# Designing a minibinder against RecX

The target is the regulatory protein RecX from Undibacterium: MRQKLSLKARALRYLSGREYSRPELYKKLRPYAESEDELETVLGWLQKCGYLSDQRFAESLVHRMQNRYGNQRILYELTQHNLNLDLMAECRMTLTESEYERAFQLLQRKFALQSITPELKARMYRFLAQRGFSGNLVQRAIKSWIAENQPE

The starting design is a 68-residue minibinder: ERERERERERERRRLAIIIDRLLIVAALFYVFKEENNGGGDDDDDDDTREYGALIYRIQSLKKKIEKL

The binder's first helix lies across a largely helical site on RecX. There the target's Ala9, Leu12, Leu15 and Tyr51 offer nonpolar surface, bordered by polar residues such as Ser6, Ser16 and Arg56. Every structure and outcome here is a model's prediction, untested by experiment. Each step makes replacements in the binder, starting from the best design so far.

## Ile24→Leu

The binder's Ile24 rests against the target's Leu15, Ser16 and Tyr51. Is leucine an upgrade?

No, it is predicted to be a large downgrade, with no reliable bound arrangement. Leucine is the same size but branches farther from the backbone, so shape probably matters here.

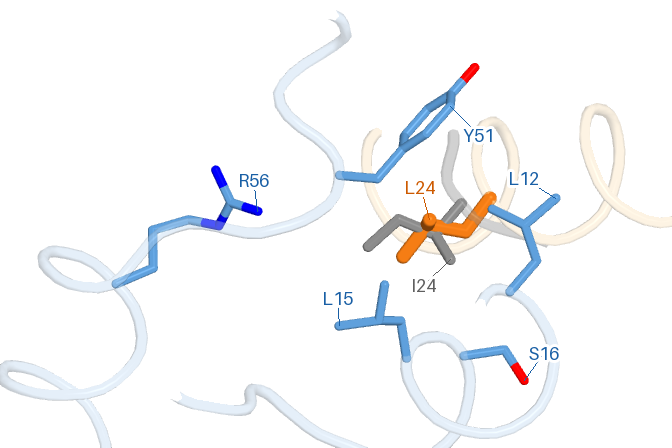
Ile24→Leu beside target Leu15, Ser16 and Tyr51, with the old side chain gray, the new one orange and target residues blue. Each close-up shows one of several predicted models, with close polar atoms joined by dashes; a bond that most other predictions lack is treated as absent in the text.

## Arg21→Asn/Ile24→Met/Val31→Leu

Arg21 hydrogen-bonds to the target's backbone at Ser16 and Gly17, Ile24 sits by Tyr51, and Val31 meets target Lys8, Ala9 and Leu12. Would these replacements make binding worse or better?

Far worse, the model predicts, and it cannot place the binder confidently. Three contact points change together, so none can take the blame alone.

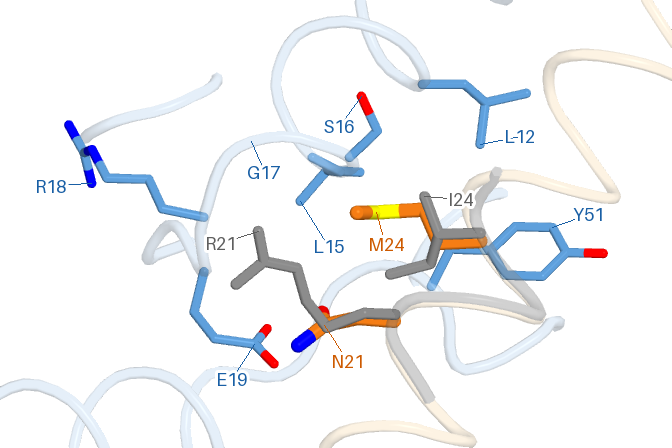
Ile24→Met and Arg21→Asn, overlaid on the earlier pose, near target Leu15, Ser16 and Gly17.

## Leu28→Val/Phe32→Leu/Glu35→Ile

Leu28 touches target Ala9, Leu12 and Arg13, Phe32 touches target Gln3 and Leu5, and Glu35 hydrogen-bonds to target Ser6. Do these replacements push affinity up or down?

Sharply down, in the prediction, and no convincing complex forms. Two nonpolar side chains shrink and a hydrogen-bond acceptor disappears, any of which could contribute.

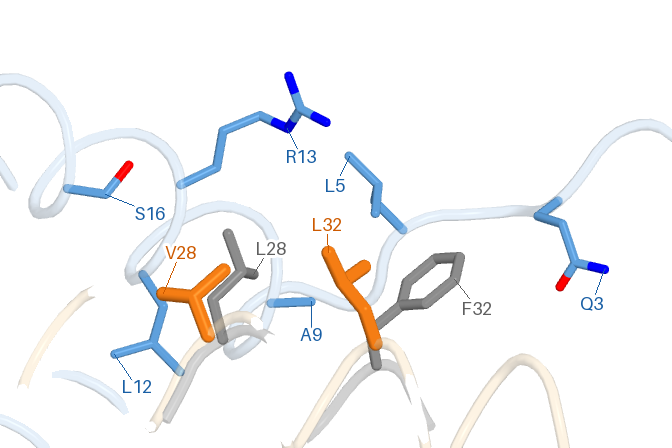
Leu28→Val and Phe32→Leu, overlaid on the earlier pose, near target Leu5, Ala9 and Leu12.

## Asp20→Glu/Arg21→Gln/Asn36→Tyr

Asp20 grazes target Arg56, Arg21 bonds to the target's backbone, and Asn36 leans on target Gln3. Does this trio make a better or a worse binder?

A much worse one is predicted, with its placement uncertain. Glutamine may lack arginine's reach to the backbone, though that replacement is not isolated.

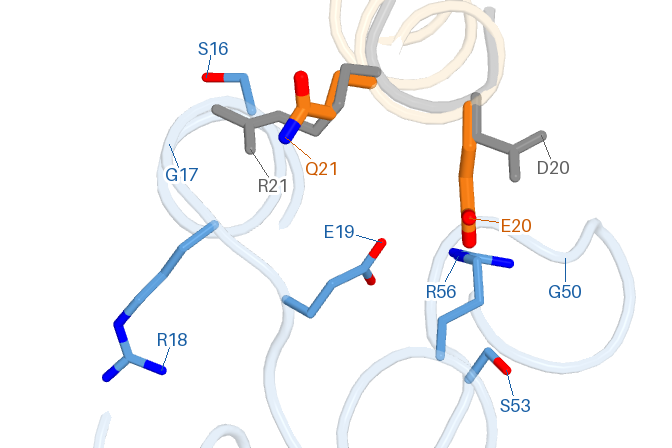
Arg21→Gln and Asp20→Glu, overlaid on the earlier pose, near target Ser16, Gly17 and Arg56.

## Asp20→Gln/Arg21→Asp/Ala27→Tyr

Asp20 skims target Arg56, Arg21 reaches target Ser16 and Gly17, and Ala27 nestles against target Leu12 and Tyr51. Weaker or stronger?

Much weaker, by prediction, with no dependable pose. Aspartate cannot donate arginine's hydrogen bonds, and tyrosine may crowd the space that alanine fits.

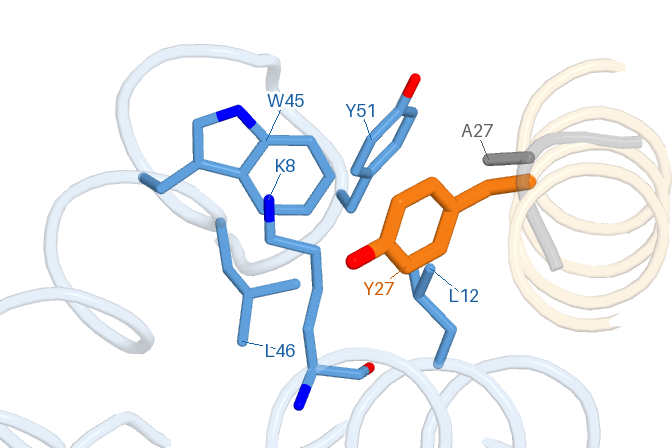
Ala27→Tyr, overlaid on the earlier pose, near target Leu12 and Tyr51.

## Asp20→His/Leu28→Gln/Glu35→Asp

Asp20 lies at the edge of target Arg56, Leu28 covers target Ala9, Leu12 and Arg13, and Glu35 bonds to target Ser6. Is this set bad news for binding?

No, the predicted news is neutral, so the starting design stays. His20 hydrogen-bonds to target Glu19 and Arg56 and touches Tyr51, while Asp35 keeps the Ser6 bond. The binder's Arg13 also reaches target His63. However, Gln28 retains only Leu12, and Phe32 leaves target Leu5, so gains and losses may cancel.

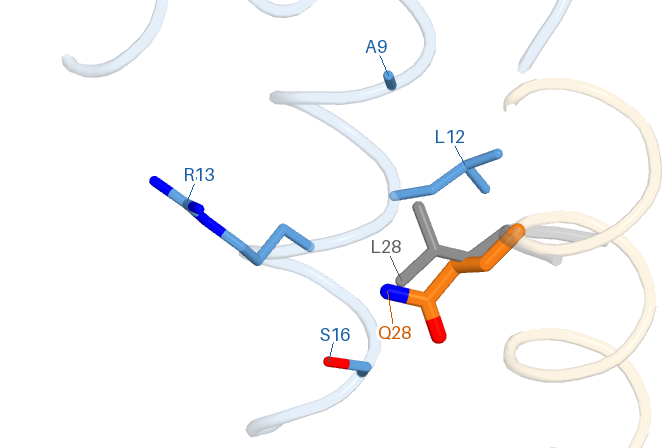
Leu28→Gln beside target Ala9, Leu12 and Arg13.

## Arg21→Asn/Ala27→Pro/Glu35→Leu

Arg21 and Glu35 supply hydrogen bonds, and between them Ala27 contacts target Leu12 and Tyr51. Do these replacements improve on the best design so far?

No, they are a steep predicted downgrade, leaving no trustworthy complex. Both polar contacts are at risk, and proline tends to disrupt a helix.

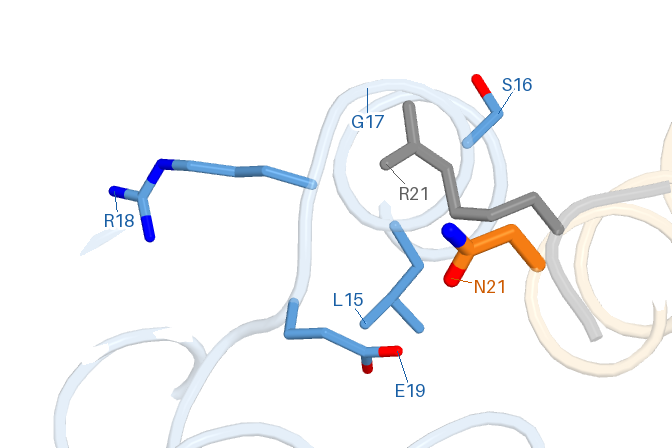
Arg21→Asn, overlaid on the earlier pose, near target Ser16 and Gly17.

## Ile24→Tyr

Ile24 fills the space by target Leu15, Ser16 and Tyr51. Would an aromatic ring make binding worse or better?

Far worse, according to the model, which finds no secure placement. Tyrosine is probably too bulky for this spot.

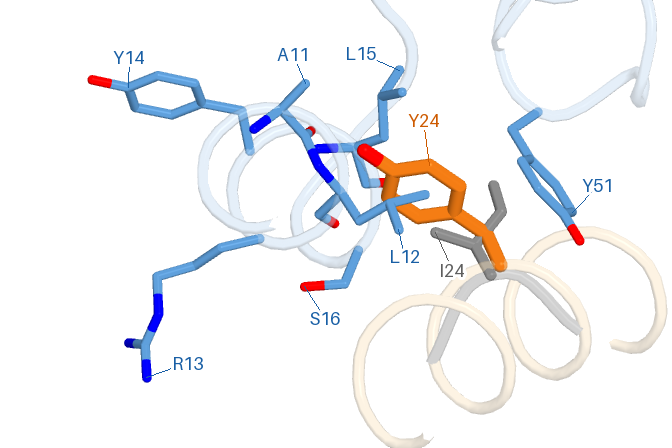
Ile24→Tyr, overlaid on the earlier pose, near target Leu15, Ser16 and Tyr51.

## Val31→Gly

Val31 sits against target Lys8, Ala9 and Leu12. Does glycine move affinity up or down?

Predicted affinity goes far down, and the pose becomes unreliable. Removing the side chain likely leaves a gap in the interface and loosens the helix.

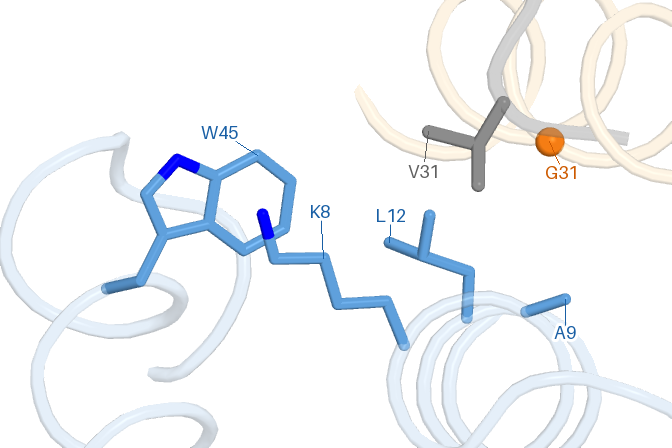
Val31→Gly beside target Lys8, Ala9 and Leu12.

## Glu35→Met

Glu35 makes its hydrogen bond with target Ser6. Does methionine give a better or a worse binder?

A far worse binder is expected, with no clear docking position. Methionine has similar length but lacks the carboxylate, suggesting that this group is what counts.

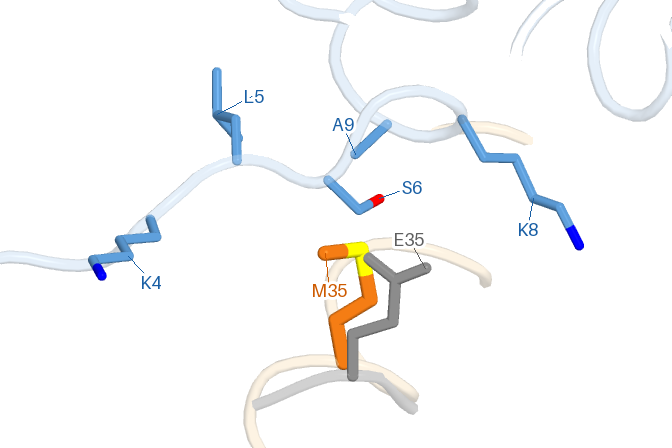
Glu35→Met, overlaid on the earlier pose, near target Ser6 and Lys8.

## Asp20→Ser/Leu23→Phe/Glu35→Asn

Asp20 and Leu23 only brush target Arg56 and Tyr51, respectively, while Glu35 bonds to target Ser6. Is this variant weaker or stronger?

Much weaker in the model, and without a credible pose. Asparagine resembles the tolerated aspartate but is uncharged, so charge at position 35 may matter, although the other replacements cloud that reading.

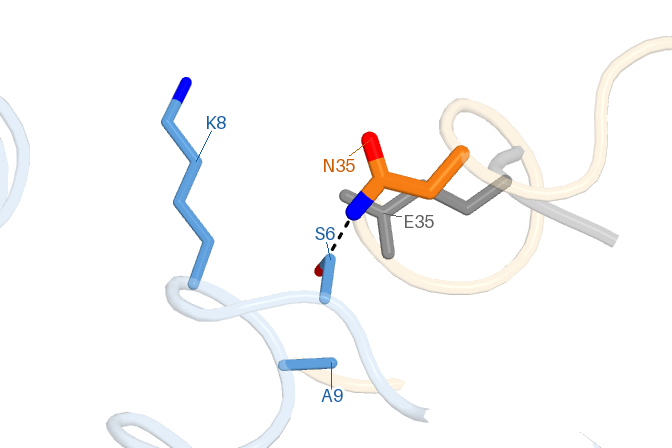
Glu35→Asn beside target Ser6 and Lys8.

## Asp20→Phe/Leu23→Phe/Asn36→Ser

Asp20 and Leu23 make glancing contacts with target Arg56 and Tyr51, and Asn36 touches target Gln3. Does binding suffer with these replacements?

No, predicted binding is about level, and nothing is carried forward. Phe20 settles on Arg56, Phe23 on Tyr51, and the binder's Arg13 hydrogen-bonds to target His63. Perhaps offsetting this, Ser36 has no lasting contact, Arg21 loses its bond to target Ser16, and Val31 leaves target Lys8.

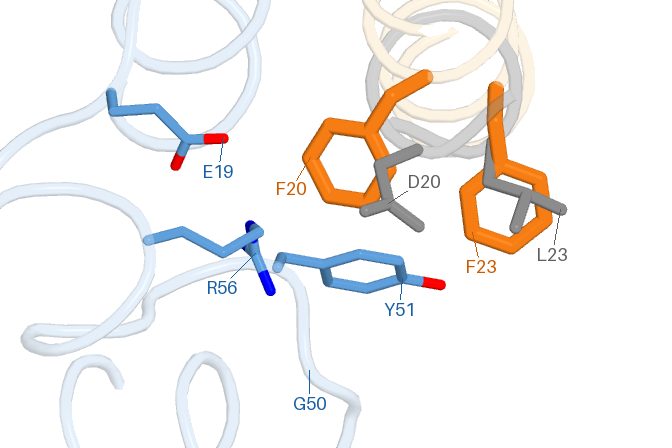
Asp20→Phe and Leu23→Phe beside target Tyr51 and Arg56.

## Leu23→Tyr/Val25→Tyr/Glu35→Thr

Leu23 grazes target Tyr51, Val25 grazes target Ser16, and Glu35 bonds to target Ser6. Is this combination an upgrade?

No, the model predicts a major downgrade and settles on no firm pose. Losing the carboxylate is a plausible cause, but so is crowding by the new rings.

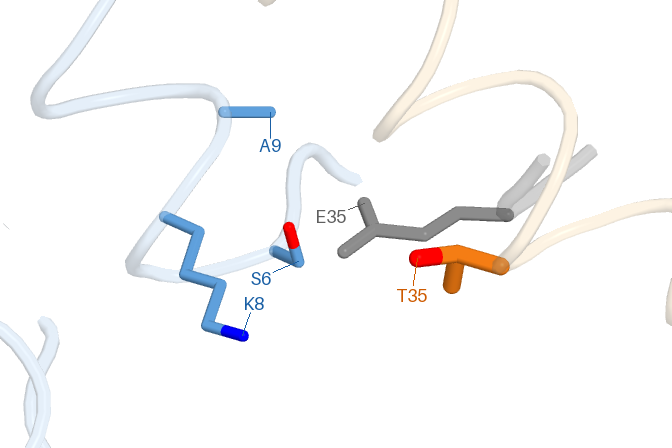
Glu35→Thr beside target Ser6 and Lys8.

## Asp20→Gln

Asp20 makes only slight contact with target Arg56. Would glutamine alone make binding worse or better?

Better, the model predicts, and this becomes the best design so far. Gln20 lies against Arg56 and the binder's Arg13 meets target His63, although Arg21's bond to target Ser16 and Val31's contact with target Lys8 are lost. The longer, neutral side chain may simply fit better along the arginine. The earlier loss with Gln20 therefore probably came from Arg21→Asp, Ala27→Tyr or both.

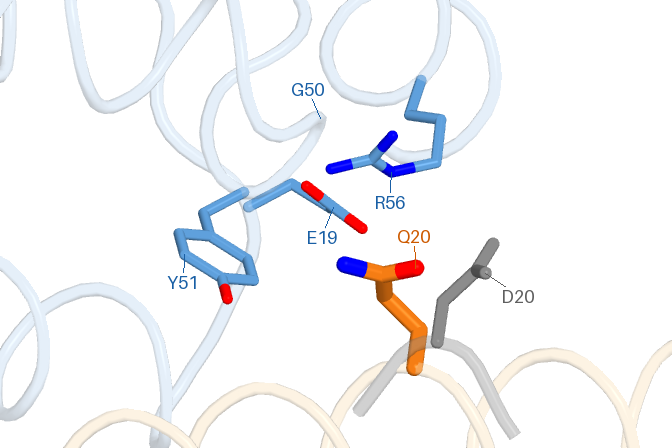
Asp20→Gln beside target Gly50, Tyr51 and Arg56.

## Asn36→Gln

In the design carrying Gln20, Asn36 no longer has a consistent partner on the target. Does glutamine push affinity up or down?

Neither way, the prediction suggests, so Asn36 stays. Gln36 just brushes target Arg2, apparently too little to matter.

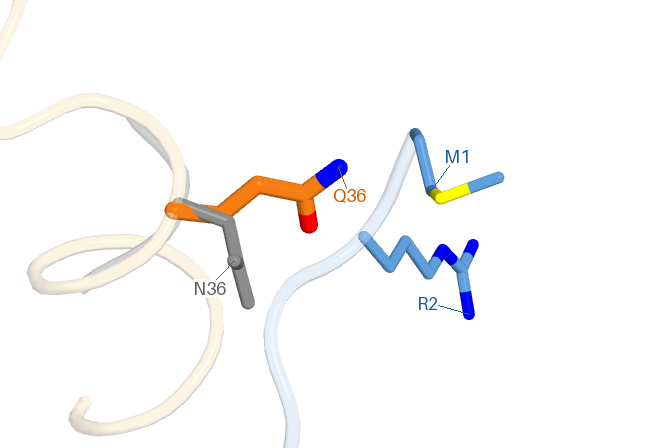
Asn36→Gln near target Met1 and Arg2.

## Leu23→Lys/Leu28→Phe/Phe32→Val

Leu23 and Phe32 now lack persistent target contacts, while Leu28 rests on target Ala9, Leu12 and Arg13. Do these replacements make a better or a worse binder?

A better binder is predicted, and all three are kept. Phe28 holds leucine's contacts and adds target Leu5. Val32 skims target Leu5 and Ala9, and Lys23 finds no regular partner. The ring's wider coverage is a likely reason, though its share cannot be separated from the others.

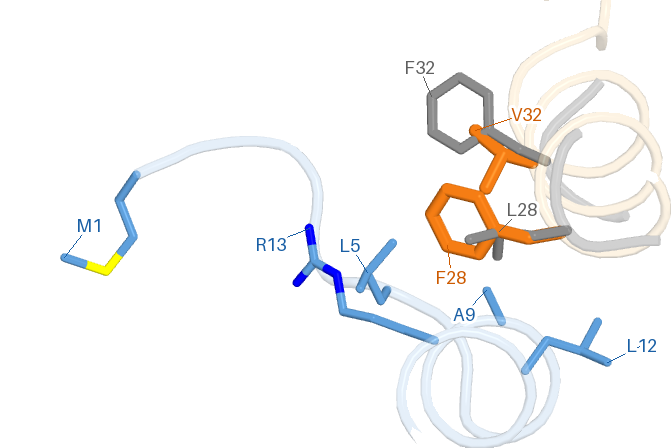
Leu28→Phe and Phe32→Val beside target Leu5, Ala9, Leu12 and Arg13.

## Ile24→Val/Val25→Leu/Ile65→Leu

Ile24 now touches target Leu12, Leu15, Ser16 and Tyr51, and Val25 grazes target Ser16. Ile65, in the second helix, has no stable target contact. Weaker or stronger?

Stronger, by prediction, and the set is kept. Val24 preserves isoleucine's contacts, Leu25 presses on Ser16, and the binder's Arg13 hydrogen-bonds to target His63. Leu65 remains off the interface. Valine shares isoleucine's branching next to the backbone, which may explain why it fits, but no single replacement can be credited.

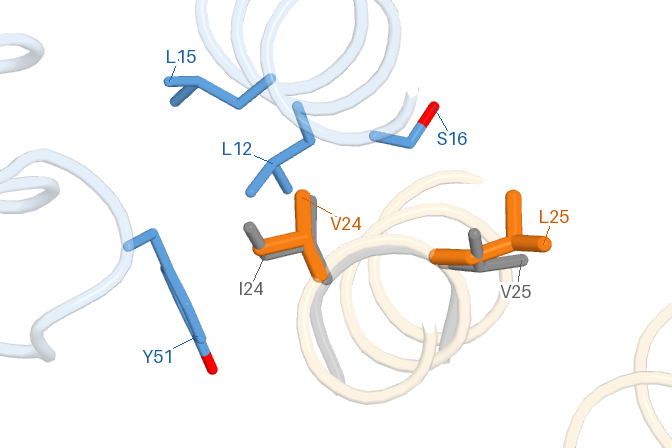
Ile24→Val and Val25→Leu beside target Leu12, Leu15, Ser16 and Tyr51.

## The resulting design

The best design overall carries Asp20→Gln/Leu23→Lys/Ile24→Val/Val25→Leu/Leu28→Phe/Phe32→Val/Ile65→Leu. It is predicted to bind far better than the start, with a confidently modelled interface.

Its sequence is: ERERERERERERRRLAIIIQRLKVLAAFFYVVKEENNGGGDDDDDDDTREYGALIYRIQSLKKKLEKL

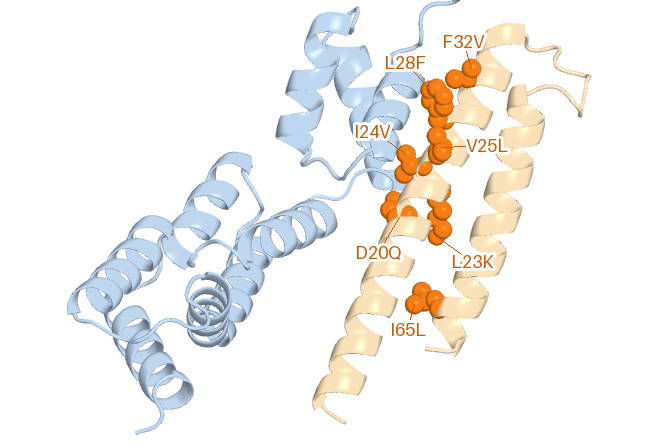
The final complex, with the target pale blue, the binder pale orange and side chains that differ from the start as orange spheres.

## What RecX wants from a binder

The predictions favor a nonpolar helical face, formed by binder positions 24, 27, 28 and 31, around the target's Leu12. Position 24 suits valine or isoleucine, branched at the beta carbon. Position 27 appears to suit a small alanine, 28 accommodates a phenylalanine reaching target Leu5, and 31 needs a side chain such as valine. Beside them, Leu25 covers target Ser16.

At the edges, the models favor glutamine at 20, which in the final design lies on target Arg56 and hydrogen-bonds to the backbone of Gly50. They also favor an acidic residue at 35 for target Ser6, while the binder's Arg13 pairs with target His63. Positions 23, 32 and 36 seem more forgiving.

The clearest things to avoid are leucine or tyrosine at 24, glycine at 31 and methionine at 35, each heavily penalized on its own. Replacing Arg21, or putting tyrosine or proline at 27, also accompanies large predicted losses, but only in combinations, so those warnings are less certain.